Q: The target is Mini-ribonuclease 3-like protein from Fusobacteriaceae: MVNIDLKDAGGLPLAYLGDAVWELTVREYFVEKGYKINTMNKKVKKLVNAKAQSVIFKSILEDLDEDYKAVARRAKNSNIKSFPRSCSIMEYREATAFEALIAAFYINGETCRIKKILENHISEGEK

The starting minibinder is: SGEKAYYKELLAMLRLEVIARAMDTLKFLLAEGKGGGDDDDDDADTKFVRKIIKVLKDRFDEYLKEYKALRASRDDDDDDDDDARKAKKKKSS

Computed backbone of the complex, before any changes:
């Protein structure tokens, strides 16, 4: 509907959007699986956090085309004032880059790609 | 079929909640980041955030319409016969 040019995209605004999009994607996945609320919340917390998002970011980074890599780079290099004690600064930067990528996919209408990223990560964790 | 109705309504409510939170965060960020005041014009970041908010507002209105339809349908009847037609595609939109 609204055209948004990713070349103009600021990394932190994208990350704020991507935070919401990723959480929604994860919650939708578990709702569809039929988990009870308390079990679902535990599973969501394992995927909606900086450490998990850092891992997923590294797993998808090399397969991105250059426009998406540039989005990730800008977000990773953003001016961060503080971050939670539960992760390192590098994990936080990588999670920010991940969220910016999720936002970029969402803006470009690639919501199936977001779902596949989640599904692939879950299946690899179950090895 | 009651579990499918619960799942659809829960999903619609989650969509509304998450999108509203994202819009509020971006509006707050926009107001705080622009505190400098001369923003008629824009830097690219301000224009970009406004575009995101517009996309989210349109999406919120769409989800709200869907949620209201689900509530109205649940109150009036049971429509067992069309469960397969509409349920499974909501995720990929």
């Amino acid at each position: 509907m609204v055209n948004i040019d990713l070349k103009d995209a600021g990394g932190l605004p994208l990350a704020y959007l991507g935070d919401a999009v990723w959480e929604l994607t994860v919650r939708e996945y578990f709702v569809e699986k039929g988990y009870k609320i308390n079990t679902m919340n535990k599973k969501v917390k394992k995927l909606v956090n900086a450490k998990a998002q850092s891992v997923i970011f590294k797993s998808i980074l090399e397969d991105l085309d250059e426009d998406y890599k540039a989005v990730a780079r800008r977000a990773k290099n953003s001016n961060i004032k503080s971050f939670p004690r539960s992760c390192s600064i590098m994990e936080y930067r990588e999670a920010t880059a991940f969220e910016a990528l999720i936002a970029a996919f969402y803006i470009n209408g690639e919501t199936c790609r977001i779902k596949k990223i989640l599904e692939n990560h879950i299946s690899e964790g179950e090895k | 079929s009651g579990e499918k109705a619960y799942y659809k309504e829960l999903l619609a409510m989650l969509r509304l909640e998450v999108i509203a939170r994202a819009m509020d965060t971006l509006k707050f960020l926009l107001a705080e980041g622009k505190g400098g005041g001369d923003d008629d014009d824009d830097d690219a970041d301000t224009k970009f955030v406004r575009k995101i908010i517009k996309v989210l507002k349109d999406r919120f209105d769409e989800y709200l319409k869907e949620y209201k339809a689900l509530r109205a349908s649940r109150d009036d009847d049971d429509d067992d016969d069309d469960d397969a037609r509409k349920a499974k595609k909501k995720k990929s939109s």

A: All structures and binding outcomes here are predictions, with no affinity measurements behind them.

Q: What happens when the binder takes L26->W and A44->Y?

A: The pair ranks worse, so the starting design remains the incumbent. Binder L26 lies against target Y16, while A44 has no steady partner. With both enlarged, the model cannot place the binder reliably, so new contacts offer no explanation.

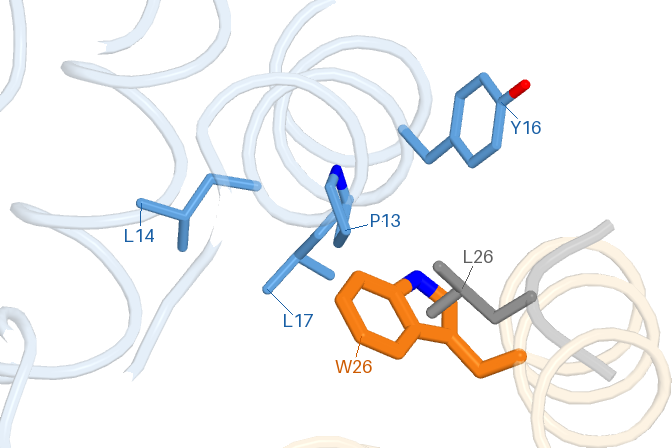
Binder swap L26->W beside target P13, L14, Y16 and L17, with the old side chain gray, the new one orange and target residues blue. In every panel, a dashed line is a polar contact in that particular model; only those that persist from model to model count as bonds in the text.

Q: And Y6->M with K51->M?

A: Predicted affinity decreases, and both are dropped. Binder Y6 has no regular contact, but K51 rests on target V2 and I4. Methionine keeps a long chain without the charge, though the pose is too uncertain to show whether that matters.

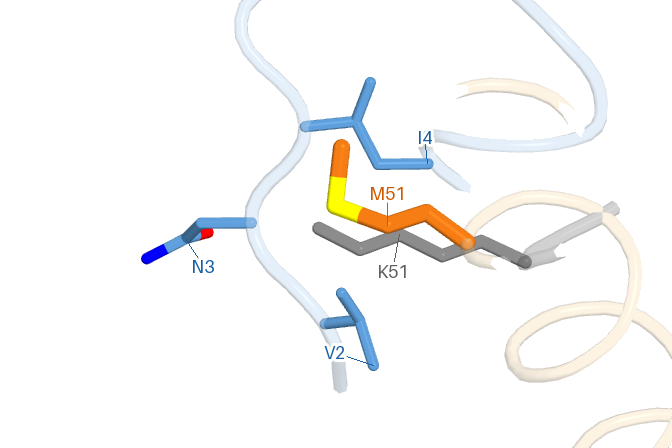
Binder K51->M near target V2, N3 and I4.

Q: How does R59->L do, in the binder's second helix?

A: It ranks better and becomes the incumbent. Arginine hydrogen-bonds to target Y106, whereas leucine only grazes Y106 and L24. In the first helix, binder V18 gains target E23, I19 gains L24, and L10 shifts from V31 to I37. A smaller, uncharged residue may let that helix settle more favorably.

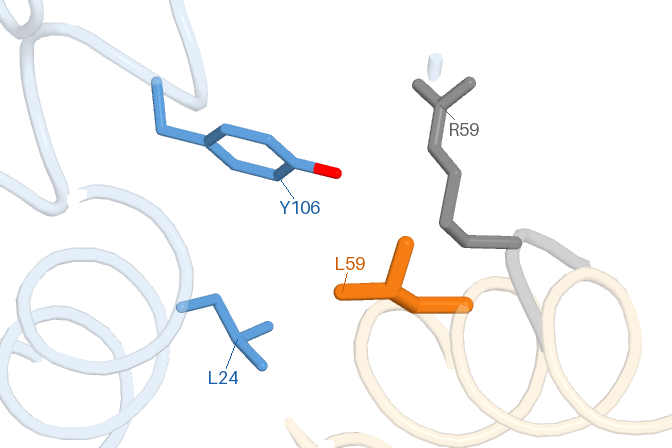
Binder R59->L with target L24 and Y106.

Q: What about Y7->F, I19->V and L59->Q?

A: This round scores below the incumbent and is discarded. Binder F7 sits more firmly on target V31 and G34, and Q59 restores a hydrogen bond to Y106. However, the shorter V19 loses target L24, V18 loses E23, and L26 loses Y16, although L29 gains P13. The lost packing may outweigh the gains.

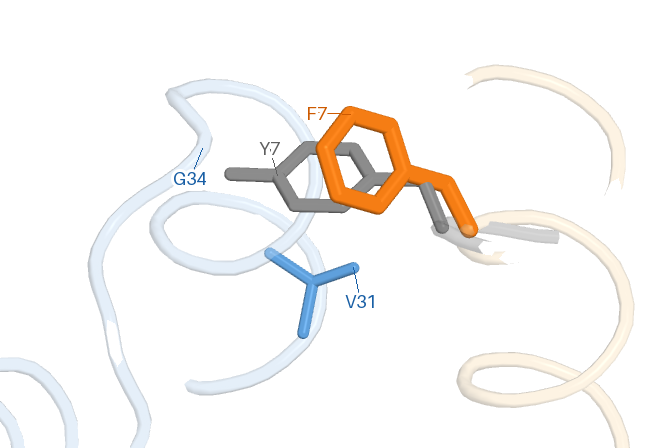
Binder Y7->F near target V31 and G34, with the old binder laid onto the new pose.

Q: Suppose the swaps are R15->L, A22->V, F48->Y and L59->Q?

A: Predicted affinity decreases sharply, and none is kept. In the incumbent, binder R15 leans on target L24 and forms a salt bridge with E28, which leucine cannot do. A22 brushes target Y16 and A20, F48 covers a patch including I4, A9 and L14, and L59 skims L24 and Y106. No trustworthy pose emerges to assign blame.

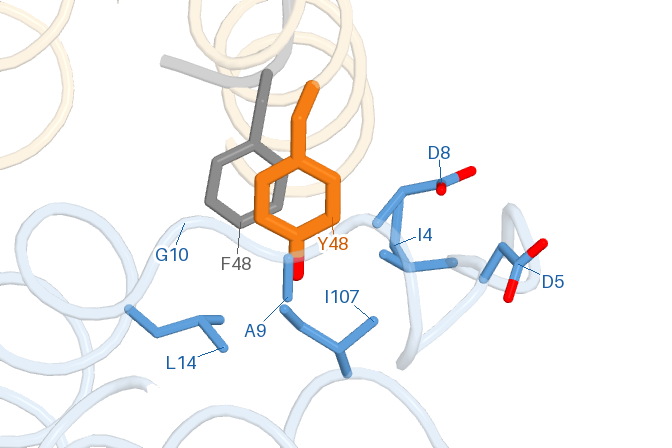
Binder F48->Y among target I4, D5, D8, A9, G10, L14 and I107.

Q: Where do Y7->W and L14->F lead?

A: The variant ranks worse, leaving the incumbent in place. Light touches become firmer, with binder W7 against target K36 and I37, and F14 against R27. These contacts do not explain the decline.

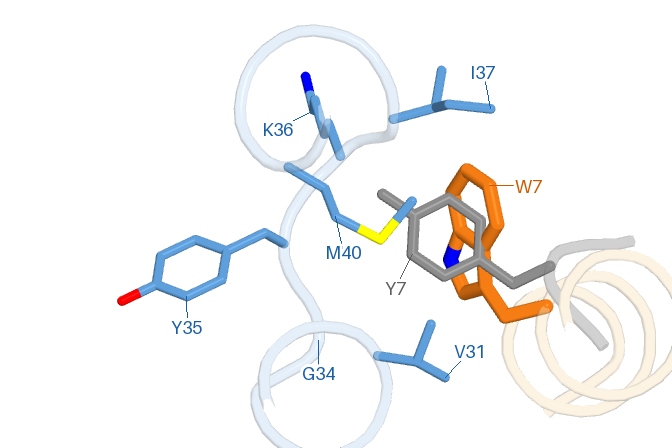
Binder Y7->W beside target V31, G34, Y35, K36, I37 and M40.

Q: What comes of Y7->A and R21->Y?

A: By the model, this version is less likely to bind, and it is set aside. Binder Y7 lightly meets the target around V31 and I37, and R21 offers a positive charge near E23. The swaps remove that ring and that charge, but the resulting placement is too doubtful to interpret.

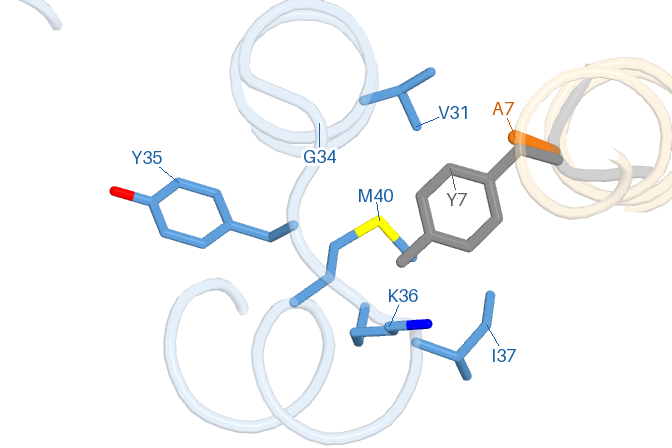
Binder Y7->A near target V31, G34, Y35, K36, I37 and M40, with the variant laid onto the earlier design's pose.

Q: And A22->M, L29->F and K51->R?

A: They score below the incumbent, which stays. Binder A22 and L29 border target Y16, while K51 rests on V2 and I4 and hydrogen-bonds to the N3 backbone. Every replacement is bulkier, so crowding is possible, but there is no dependable pose to confirm it.

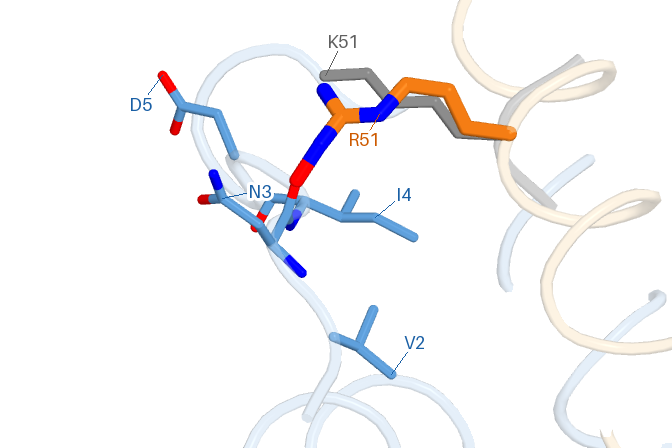
Binder K51->R beside target V2, N3, I4 and D5.

Q: What do L26->H and G33->Y do?

A: Predicted affinity increases, and both carry forward. Like leucine, binder H26 contacts target P13 and Y16, but it also reaches L17 and hydrogen-bonds to the P13 backbone. Y33 brushes P13 where glycine had no steady contact, and binder L29 gains P13 too. Histidine's polar ring plausibly suits an oily patch with exposed backbone, though neither swap is tested alone.

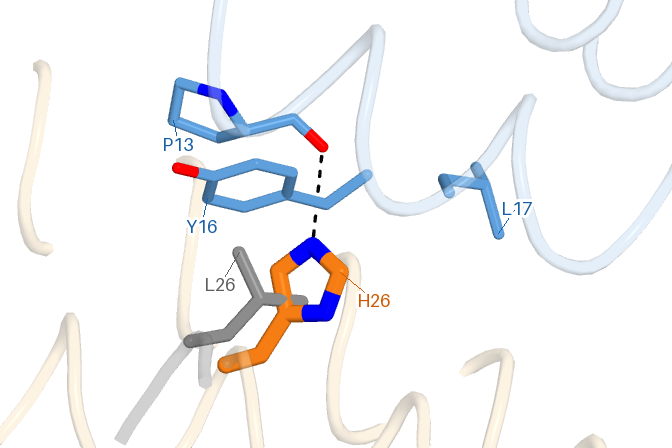
Binder L26->H with target P13, Y16 and L17.

Q: How about F48->V, D76->A and S93->N?

A: Together they rank better, giving a new incumbent. Binder F48 spans target I4, A9, P13 and L14, whereas V48 meets just D8 and A9. Positions 76 and 93 have no steady target contact before or after. A compact residue may fit more easily at 48, but the contacts alone do not account for the gain.

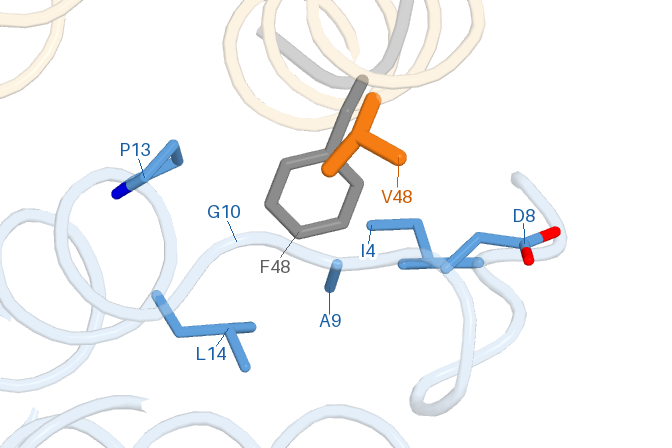
Binder F48->V among target I4, D8, A9, G10, P13 and L14.

Q: What follows from A22->Y, H26->F, D45->N and V48->I?

A: The design ranks far worse and is dropped. Binder Y22, replacing an alanine that grazed target A20, contacts Y16, D19 and A20 and hydrogen-bonds to Y16, D19 and E23. But F26 keeps only Y16, losing L17 and the P13 backbone bond. N45 and I48 both lose target D8, and V18 loses A20. The tyrosine's new bonds apparently cannot offset these losses.

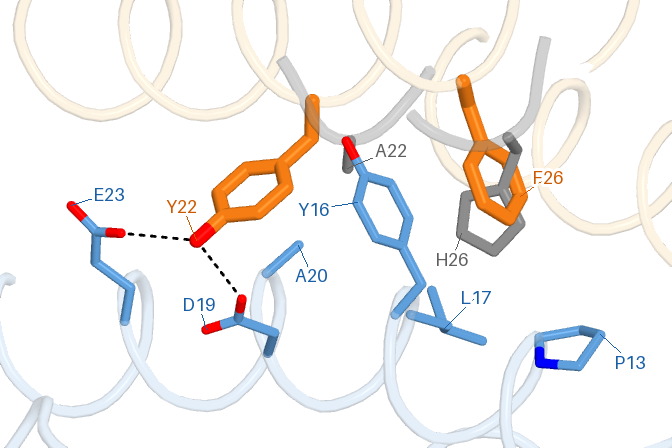
Binder A22->Y and H26->F with target P13, Y16, L17, D19, A20 and E23.

Q: And R21->Q with L29->F?

A: This pair scores far below the incumbent, so neither stays. Binder R21 forms a salt bridge with target E23, while neutral Q21 finds no steady partner. F29 keeps the leucine's contacts with target P13 and Y16 and adds L12.

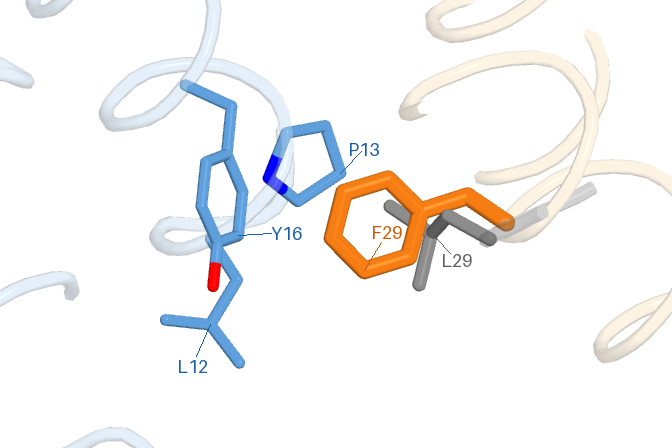
Binder L29->F, from the paired swap, with target L12, P13 and Y16.

Q: What does L29->F do alone?

A: It ranks worse, and leucine stays. The ring again adds target L12, so the contacts leave the decline unexplained. The drop is smaller than with R21->Q included, which suggests that the salt bridge to target E23 matters.

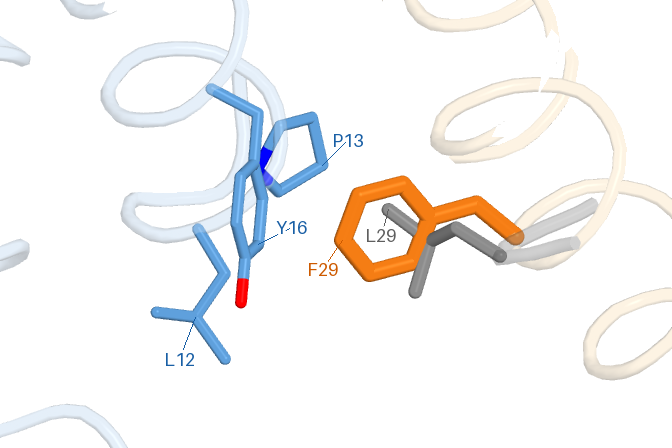
Binder L29->F alone, with target L12, P13 and Y16.

Q: How do I19->V and L59->F fare?

A: Predicted affinity decreases, so the incumbent holds. Binder F59 presses on target Y106, which leucine only skims, but V19 retreats to a faint touch on L24. Both rounds containing I19->V weaken that contact, hinting that isoleucine's extra carbon is useful, though both also change position 59.

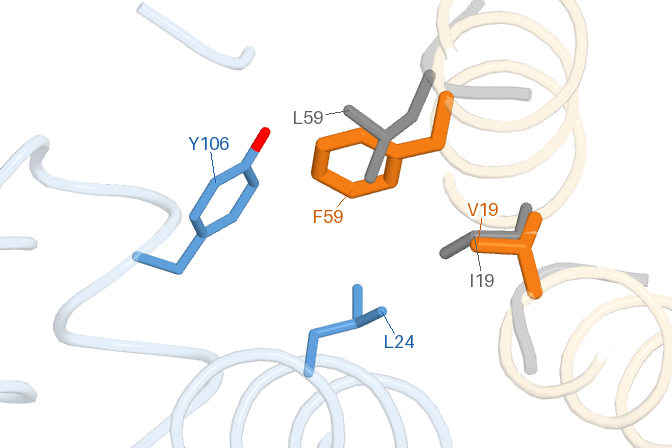
Binder L59->F and I19->V with target L24 and Y106.

Q: What about Y7->K, F28->A, A44->R and K90->L?

A: This design is more likely to bind, by the model, and takes over as incumbent. Binder K7 trades tyrosine's hydrogen bond to the target Y35 backbone for one to the E32 backbone, and lies along V31. R44 reaches target D8 with a salt bridge where alanine had no partner. Positions 28 and 90 have no steady contact either way. Binder L10 returns from target I37 to V31, and binder E32 pairs with target K81. The added charge pairs may help, but no swap is isolated.

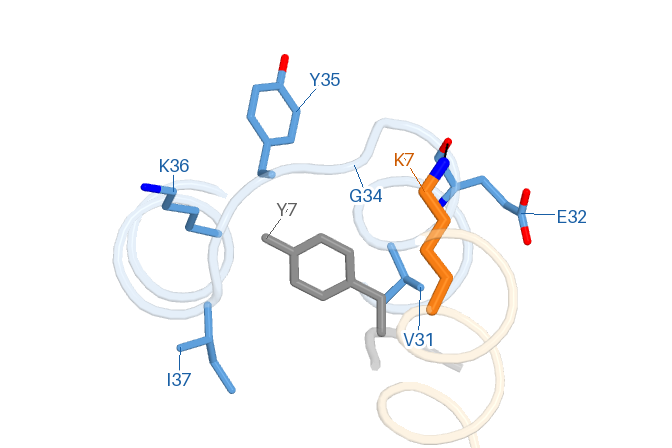
Binder Y7->K beside target V31, E32, G34, Y35, K36 and I37.

Q: And V18->Y, D45->E and V48->K?

A: They rank far worse and are discarded. Binder Y18 hydrogen-bonds to target E23 and R27 but gives up valine's contact with A20. E45 drifts from target D8 and G10 to graze P13, and K48 keeps only A9. Although L59 gains target Y106, binder L14 loses M40, I19 loses L24, and R21 loses its E23 salt bridge. The large ring may displace its neighbors.

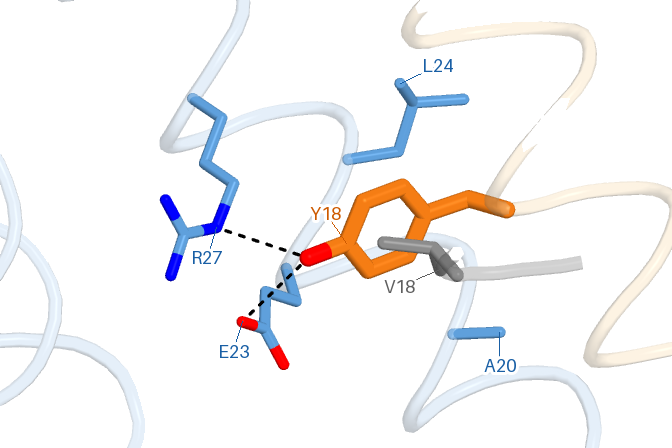
Binder V18->Y with target A20, E23, L24 and R27.

Q: Which design stands best overall?

A: The one carrying Y7->K, L26->H, F28->A, G33->Y, A44->R, F48->V, R59->L, D76->A, K90->L and S93->N. It ranks far better than the start, with a confidently predicted interface.

Its sequence is: SGEKAYKKELLAMLRLEVIARAMDTHKALLAEYKGGGDDDDDDRDTKVVRKIIKVLKDLFDEYLKEYKALRASRDADDDDDDDARKAKKLKSN

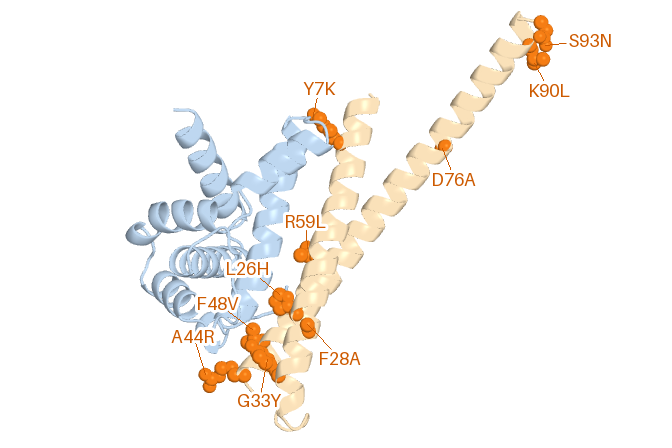
The final complex, with the target pale blue, the binder pale orange and side chains that differ from the start as orange spheres.

Q: What does this target want from a binder?

A: The predictions favor moderately sized nonpolar side chains along the first helix: binder L10 and L11 at target V31, L14 at R27 and M40, V18 and I19 at L24, and L29 at P13 and Y16. T25 and H26 also cover target Y16, with histidine bonding to the P13 backbone. On the second helix, binder V48, V49, I52 and L56 cover target A9, P13 and L17, while K51, K54 and V55 meet V2. Leucine is preferred over arginine at 59.

The favored design also pairs opposite charges: binder R15, R21, R44 and E32 with target E28, E23, D8 and K81, respectively. Its K7 and K51 bond to target backbone.

The predictions argue against phenylalanine at binder position 29 and against neutralizing R21. More tentatively, since these swaps come in groups, they disfavor shortening I19 or adding bulk at 18 and 22. Extra contacts at one position often fail to improve the ranking, especially when established ones are lost.